The target is ribosomal silencing factor RsfS from a Chlorobiota bacterium. Its site combines an aromatic, hydrophobic patch, spread over helices and strands, with neighbouring loops and charged side chains.

Target sequence: MLVQTERKRDAAHSKAYALYCARAVEDKKAEDILIFDLTDVEGAPATYFVLCSCLSEVQVDAVSAGMERAGKDAGQGLPKSEGWDAKQWVILDYFDVVVHVFHQDARDFYRLEKLWSEADFYTIQESKAAKMNKTAKTALLNDLQNNRRIPARYAEQSSGYTKDK

The starting design is an 86-residue helical minibinder: EEEEEEEEEEEEELFKEVKELMKKSKGAKDSSIEELKELVKELEKMIEKLKNAKTTRDISQKPILIPLLKILIKRMEEMIKEKEEE

In silico complex, binder last:
Amino acid sequence: MLVQTERKRDAAHSKAYALYCARAVEDKKAEDILIFDLTDVEGAPATYFVLCSCLSEVQVDAVSAGMERAGKDAGQGLPKSEGWDAKQWVILDYFDVVVHVFHQDARDFYRLEKLWSEADFYTIQESKAAKMNKTAKTALLNDLQNNRRIPARYAEQSSGYTKDK
Amino acid sequence: EEEEEEEEEEEEELFKEVKELMKKSKGAKDSSIEELKELVKELEKMIEKLKNAKTTRDISQKPILIPLLKILIKRMEEMIKEKEEE
């Protein structure tokens, strides 16, 4: 009889798994890794988000597949997932921890950091989560607003012109 | 101008509706099968509403919300399946 452990974790285990996921995507050379602690964010769909960026669609596939393997190695089973077709934003849902593997263009376009700015943000330093203090977080959010980047893939949409490719 | 502000307010209202659905989804683990099925219908209706909403702002947040709603539907459907098999 299988143990039904995939749905529930306490807060300490959720944070530990979020860090494990962040290390797993880092090992696959993903960049710009951020952990969102959504514990105190009302209505959030998970306790933690783990975000990362990839330089190419091929890397999105590799990082996402690597993360699935890392989850299996940690006894989590397969996550619910979306986004494999377009390879711009793959979501891997482990219920309390959701991993977001972005192509860098999608990361810049969607700016999840602004949408979930109520979260506490953590970076990875020497394989440990390092909490962003309020000053660093404010600087990050201001940079996203002041240095808006509309990647070429999305530029036609932002001008009101849509082109299928 | 006035149309731009109106669309911005409409987008904010849609986001509030999505956040309420996400909040319901977070609390759904204690819900009955019937409540879960109704939540799936609400999530599906919201996805269709987002797909059909017109906007002159090409960089709206609507595309970001649809993948998250799809994940929530998958969660609810799994919960339904588990409850039916118990």
């Amino acid at each position: 009889m299988l143990v039904q452990t995939e749905r529930k974790r306490d807060a300490a285990h959720s944070k530990a798994y979020a860090l494990y996921c962040a290390r797993a995507v880092e090992d696959k050379k993903a960049e710009d890794i951020l952990i969102f602690d959504l514990t105190d964010v009302e209505g959030a769909p998970a306790t933690y988000f783990v975000l990362c960026s990839c330089l190419s669609e091929v890397q999105v596939d590799a990082v996402s597949a690597g993360m699935e393997r890392a989850g299996k190695d940690a006894g989590q089973g397969l996550p619910k997932s979306e986004g494999w077709d377009a390879k711009q934003w793959v979501i891997l849902d482990y219920f309390d921890v959701v991993v977001h593997v972005f192509h860098q263009d999608a990361r810049d376009f969607y700016r999840l950091e602004k949408l979930w700015s109520e979260a506490d943000f953590y970076t990875i330093q020497e394989s440990k989560a390092a909490k962003m203090n309020k000053t660093a977080k404010t600087a990050l959010l201001n940079d996203l607003q002041n240095n808006r980047r509309i990647p070429a893939r999305y530029a036609e949409q932002s001008s009101g012109y849509t082109k299928d490719k | 101008e006035e149309e731009e502000e109106e669309e911005e307010e409409e987008e904010e209202e849609l986001f509030k509706e999505v956040k309420e659905l996400m909040k319901k989804s977070k609390g759904a683990k204690d819900s009955s099968i019937e409540e879960l099925k109704e939540l799936v219908k609400e999530l599906e209706k919201m996805i269709e509403k987002l797909k059909n909403a017109k906007t002159t702002r090409d960089i709206s947040q609507k595309p970001i919300l649809i993948p998250l709603l799809k994940i929530l539907i998958k969660r609810m459907e799994e919960m339904i399946k588990e409850k039916e098999e118990e």

All structures and binding effects described here come from computation, not experiment. Binder helix 3 lies across target Trp89, Ile91 and Tyr110, while helix 1 meets target Glu42, Leu115 and Trp116. Each variant is made from, and compared with, the best design so far, called the parent. Changes are always to the binder.

## Variant 1: Glu82 to Trp

Binder Glu82, in helix 3, only grazes target Gln4. With Trp here, predicted affinity is essentially unaltered, and the parent stays. The ring finds no lasting partner, which suggests that this position is too peripheral to use extra bulk.

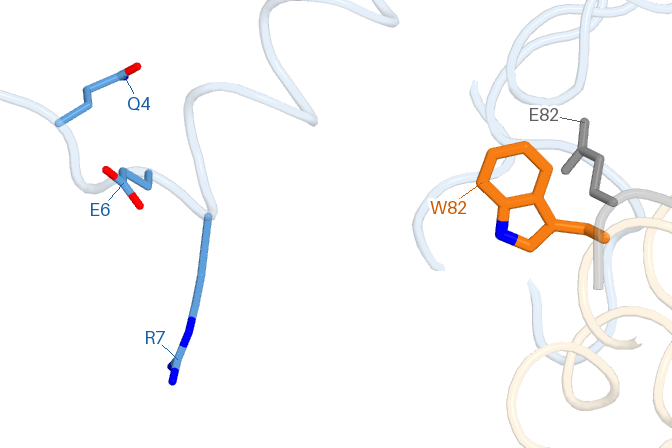
Glu82 to Trp near target Gln4, Glu6 and Arg7, with the old side chain gray, the new one orange and target residues blue. In every panel, a dashed line is a polar contact in that particular model; only those that persist from model to model count as bonds in the text.

## Variant 2: Lys19 to Arg, Lys29 to Leu

Neither Lys19 in helix 1 nor Lys29 in a loop steadily touches the target. I read the pair as a predicted gain for binding, and it becomes the parent. Arg19 forms a salt bridge with target Glu118 and a hydrogen bond to the backbone of target Glu42, while Leu29 rests against target Arg7 and Lys8. Arginine's broad tip can serve several partners at once, though either change could be responsible.

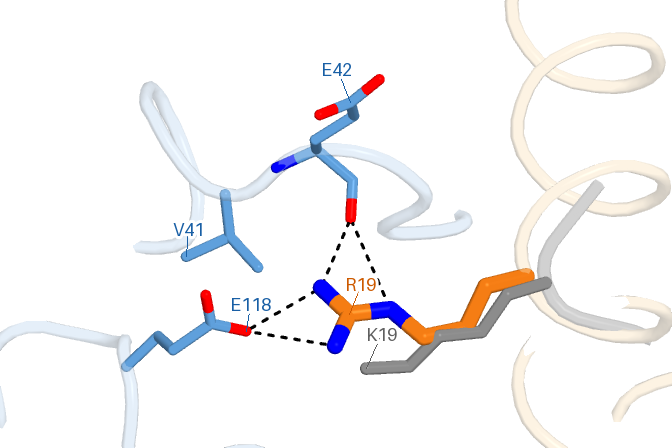
Lys19 to Arg, with target Val41, Glu42 and Glu118.

## Variant 3: Lys70 to Arg, Glu78 to Ile

In helix 3, Lys70 leans on target Glu82, and Glu78 forms salt bridges with target Arg7 and Lys80. This variant's modelled grip is looser than before, so it is dropped. Arg70 gains a salt bridge to target Glu82, but Ile78 cannot pair with charges, and binder Met79 leaves target Phe95. These losses may outweigh the gain in this parent, or Arg70 may itself fit poorly.

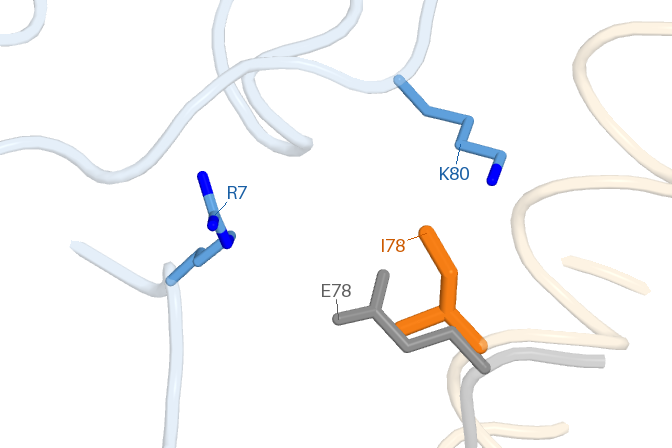
Glu78 to Ile, with target Arg7 and Lys80.

## Variant 4: Lys26 to Arg, Pro63 to Phe

Lys26 in helix 1 brushes target Ala44 and Ala46, and Pro63 in helix 3 just reaches target Tyr110. Predicted affinity improves, and both changes carry forward. Arg26 settles on target Ala46 and hydrogen-bonds to target Thr47 and the Ala44 backbone. Phe63 lightly touches target Trp89, Tyr110 and Gln157. Anchoring the target loop and removing a helical proline are both plausible contributors.

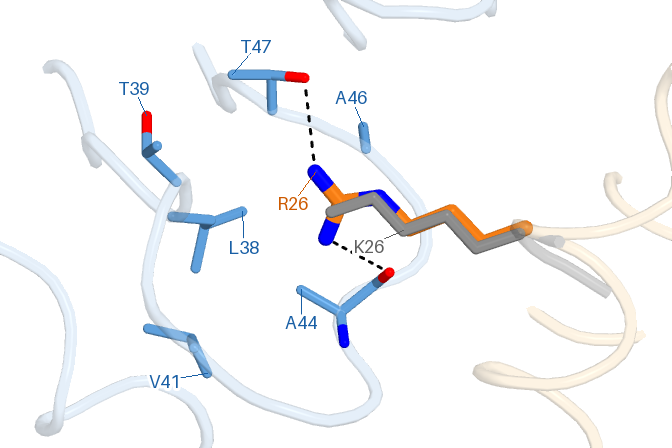
Lys26 to Arg, with target Ala44, Ala46 and Thr47.

## Variant 5: Pro67 to Glu

Pro67, within helix 3, sits against target Trp89. As I see it, the change is a large predicted gain for binding, and it joins the parent. Glu67 keeps that contact but lies near the like charge of target Glu82, so its own contacts do not explain the result. Proline lacks the backbone NH needed for helical hydrogen bonding, and replacing it probably lets the helix seat better. In keeping with this, binder Ser60 now bonds to the backbone of target Tyr110, and binder Gln61 meets target Leu115.

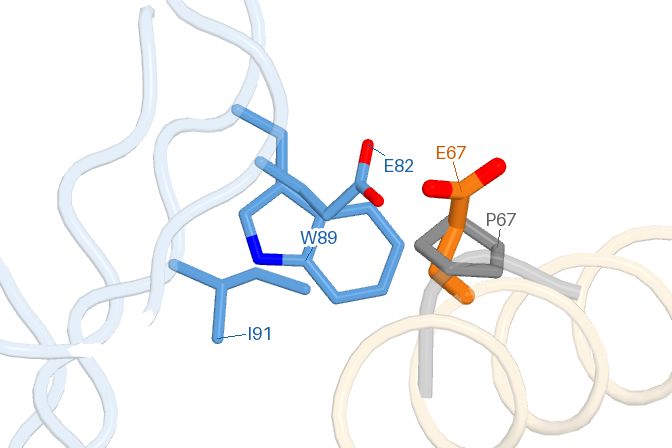
Pro67 to Glu, with target Glu82, Trp89 and Ile91.

## Variant 6: Met22 to Phe, Ala53 to Thr

Met22 in helix 1 nestles against target Pro45 and Trp116, while loop residue Ala53 has no steady partner. The computed grip is about as tight as before, and the parent stays. Phe22 additionally covers target Gly43 and Ala44, but binder Arg26 loses its bond to the target Ala44 backbone, perhaps an even trade. Thr53 remains unengaged.

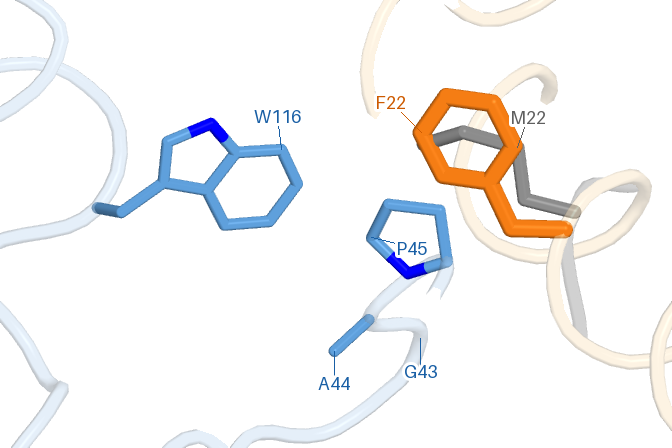
Met22 to Phe, with target Gly43, Ala44, Pro45 and Trp116.

## Variant 7: Ser60 to His, Ile71 to Asn

In helix 3, Ser60 hydrogen-bonds to target Arg148 and the backbone of target Phe109 and Tyr110. Ile71 lies on target Ser81, Glu82, Ile91 and Asp93. Predicted affinity is severely compromised, and the variant is discarded. It cannot be placed reliably on the target, so its contacts are unknown. Histidine may be too large for serine's niche, and asparagine too polar to replace isoleucine; either could suffice.

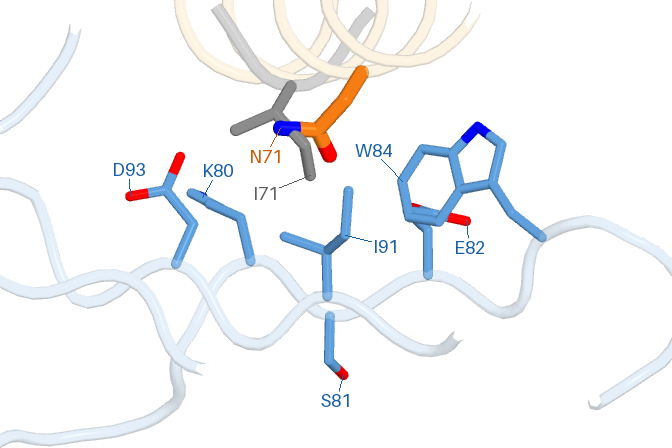
Ile71 to Asn, with target Ser81, Glu82, Ile91 and Asp93.

## Variant 8: Glu4 to Phe, Asp30 to Glu

Glu4 in helix 1 and Asp30 in a loop make no lasting target contact. I take the pair as a non-event for predicted binding, and neither is kept. Phe4 reaches target Lys163, while Glu30 stays free. A contact so near the target's chain end may be too exposed to matter.

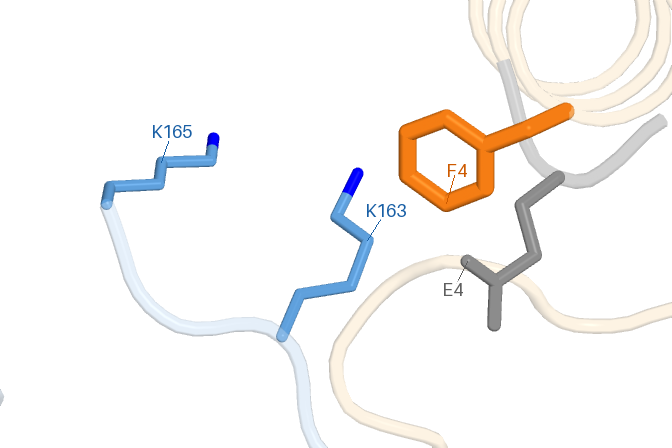
Glu4 to Phe, with target Lys163 and Lys165.

## Variant 9: Glu7 to Gln, Thr56 to Gly

Neither Glu7 in helix 1 nor loop residue Thr56 holds on to the target. The expected grip is hardly tighter or looser, leaving the parent in place. Gln7 finds no partner and Gly56 merely skims target Tyr161, so both seem to lie outside the working interface.

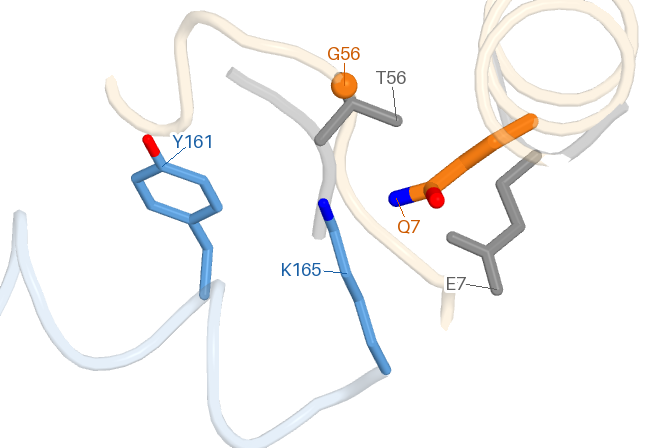
Glu7 to Gln and Thr56 to Gly, with target Tyr161 and Lys165.

## Variant 10: Glu7 to Ser

The unengaged Glu7 now changes alone. Computed affinity is about unaltered, and the change is not kept. Ser7 also lacks a steady target contact, suggesting that charge and size matter little here.

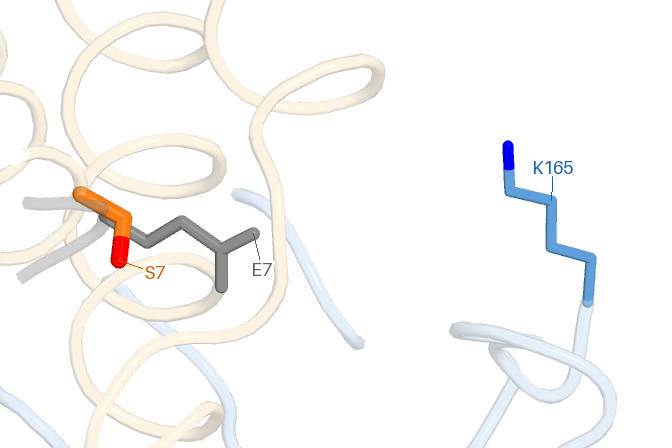
Glu7 to Ser, with target Lys165.

## Variant 11: Glu3 to Asp, Thr55 to Ile

Glu3 in helix 1 has no regular partner, and loop residue Thr55 grazes target Tyr161. To my eye, the pair makes no real difference to predicted binding, so the parent stands. Neither new side chain engages the target, and there was probably little to lose.

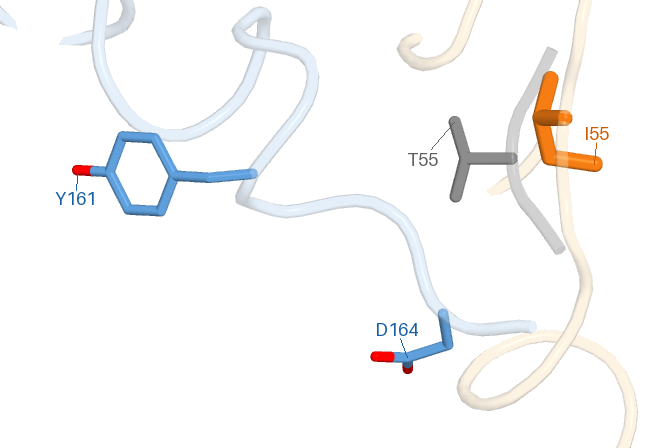
Thr55 to Ile, with target Tyr161 and Asp164.

## Variant 12: Asp58 to Glu, Ile64 to Met

Loop residue Asp58 forms salt bridges with target Arg111 and Arg148. Ile64 in helix 3 sits among target Trp89, Tyr110, Leu112 and Leu115. The modelled grip loosens, and both changes are dropped. Glu58 adds a bridge to target Lys114 and Met64 keeps the same neighbours, but binder Ser60 loses its bond to the target Tyr110 backbone. Longer, more flexible side chains may disturb a close fit even while adding contacts.

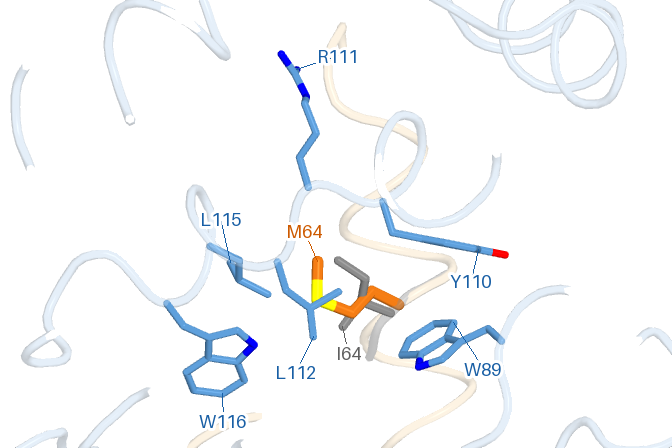
Ile64 to Met, with target Trp89, Tyr110, Leu112 and Leu115.

## Variant 13: Glu78 to Ile

In the current parent, Glu78 touches target Lys80 without its earlier salt bridges. Predicted affinity is effectively unaltered, and Glu78 stays. Ile78 only brushes target Pro79. This casts some suspicion on Arg70 in variant 3, but the parents differ, and Glu78 may simply have less to lose now.

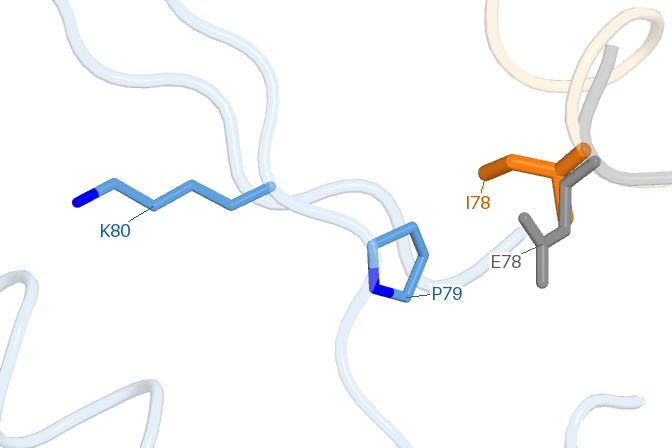
Glu78 to Ile, with target Pro79 and Lys80.

## Variant 14: Ile64 to Thr, Glu67 to Arg

Ile64 occupies the target's hydrophobic patch, and Glu67 rests on target Trp89 near target Glu82. I see a predicted loss for binding, so the parent is retained. Arg67 forms a salt bridge with target Glu82 and bonds to the target Trp89 backbone, while Thr64 loses touch with target Tyr110. A smaller, polar residue in the patch may cost more than the charge pair returns, although the two effects are not separated.

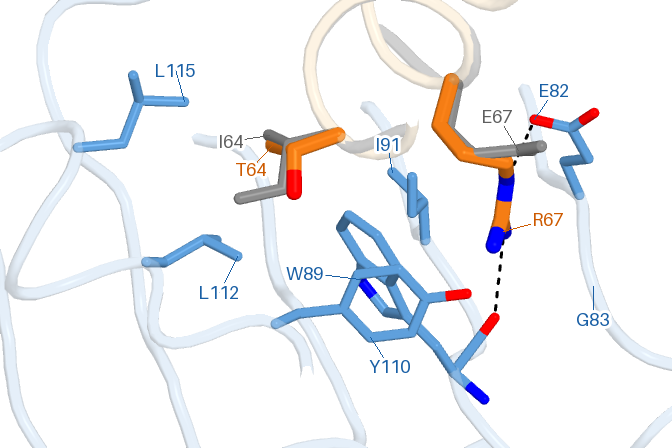
Ile64 to Thr and Glu67 to Arg, with target Glu82, Trp89, Tyr110 and Leu115.

## Variant 15: Glu7 to Ser, Leu29 to Pro

In this parent, neither Glu7 nor loop residue Leu29 steadily contacts the target. The predicted grip is much as before, and neither change is adopted. Ser7 stays free and Pro29 meets target Phe95. Binder Arg26 gains a salt bridge with target Asp96 but loses its bond to target Ala44, so the shifts may cancel.

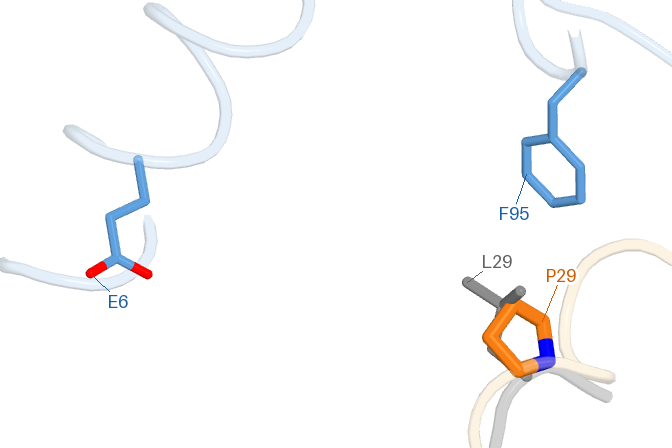
Leu29 to Pro, with target Glu6 and Phe95.

## The resulting design

The best design is variant 5, predicted to bind far better than the start, with a confidently modelled interface. It carries Lys19 to Arg, Lys26 to Arg, Lys29 to Leu, Pro63 to Phe and Pro67 to Glu.

Final sequence: EEEEEEEEEEEEELFKEVRELMKKSRGALDSSIEELKELVKELEKMIEKLKNAKTTRDISQKFILIELLKILIKRMEEMIKEKEEE

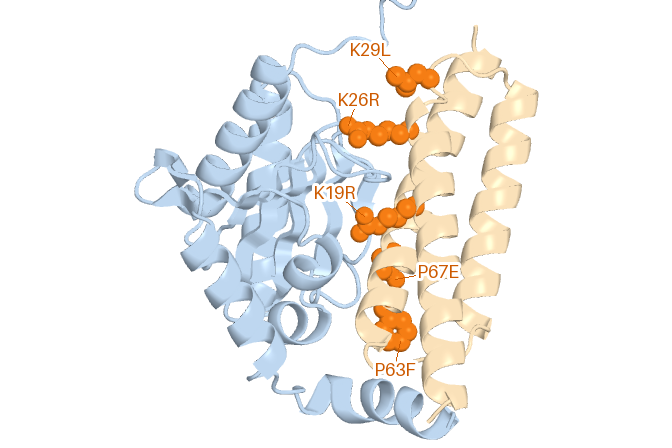
The final complex, with the target pale blue, the binder pale orange and side chains that differ from the start as orange spheres.

## What this target wants

The predictions favor a binder helix 3 without proline at 67, and possibly at 63, where Phe meets target Phe109 and Tyr110. They favor branched hydrophobic Ile64 in the patch around target Trp89 and Leu115, Ile71 over the target strands, small hydrogen-bonding Ser60, and Asp58 facing target arginines, though these four preferences rest on paired changes. Binder Lys74 and Arg75, never varied, complement target Glu82 and Asp93.

On helix 1, the favored design has arginines at 19 and 26 bonding to the target's loop backbone, and hydrophobic Met22 against target Trp116, where Phe also seems tolerated. Changes near the binder's ends offer little. The predictions argue against combining bulk at 60 with polarity at 71, and against exchanging Ile64 for a flexible or polar residue, even alongside a new salt bridge.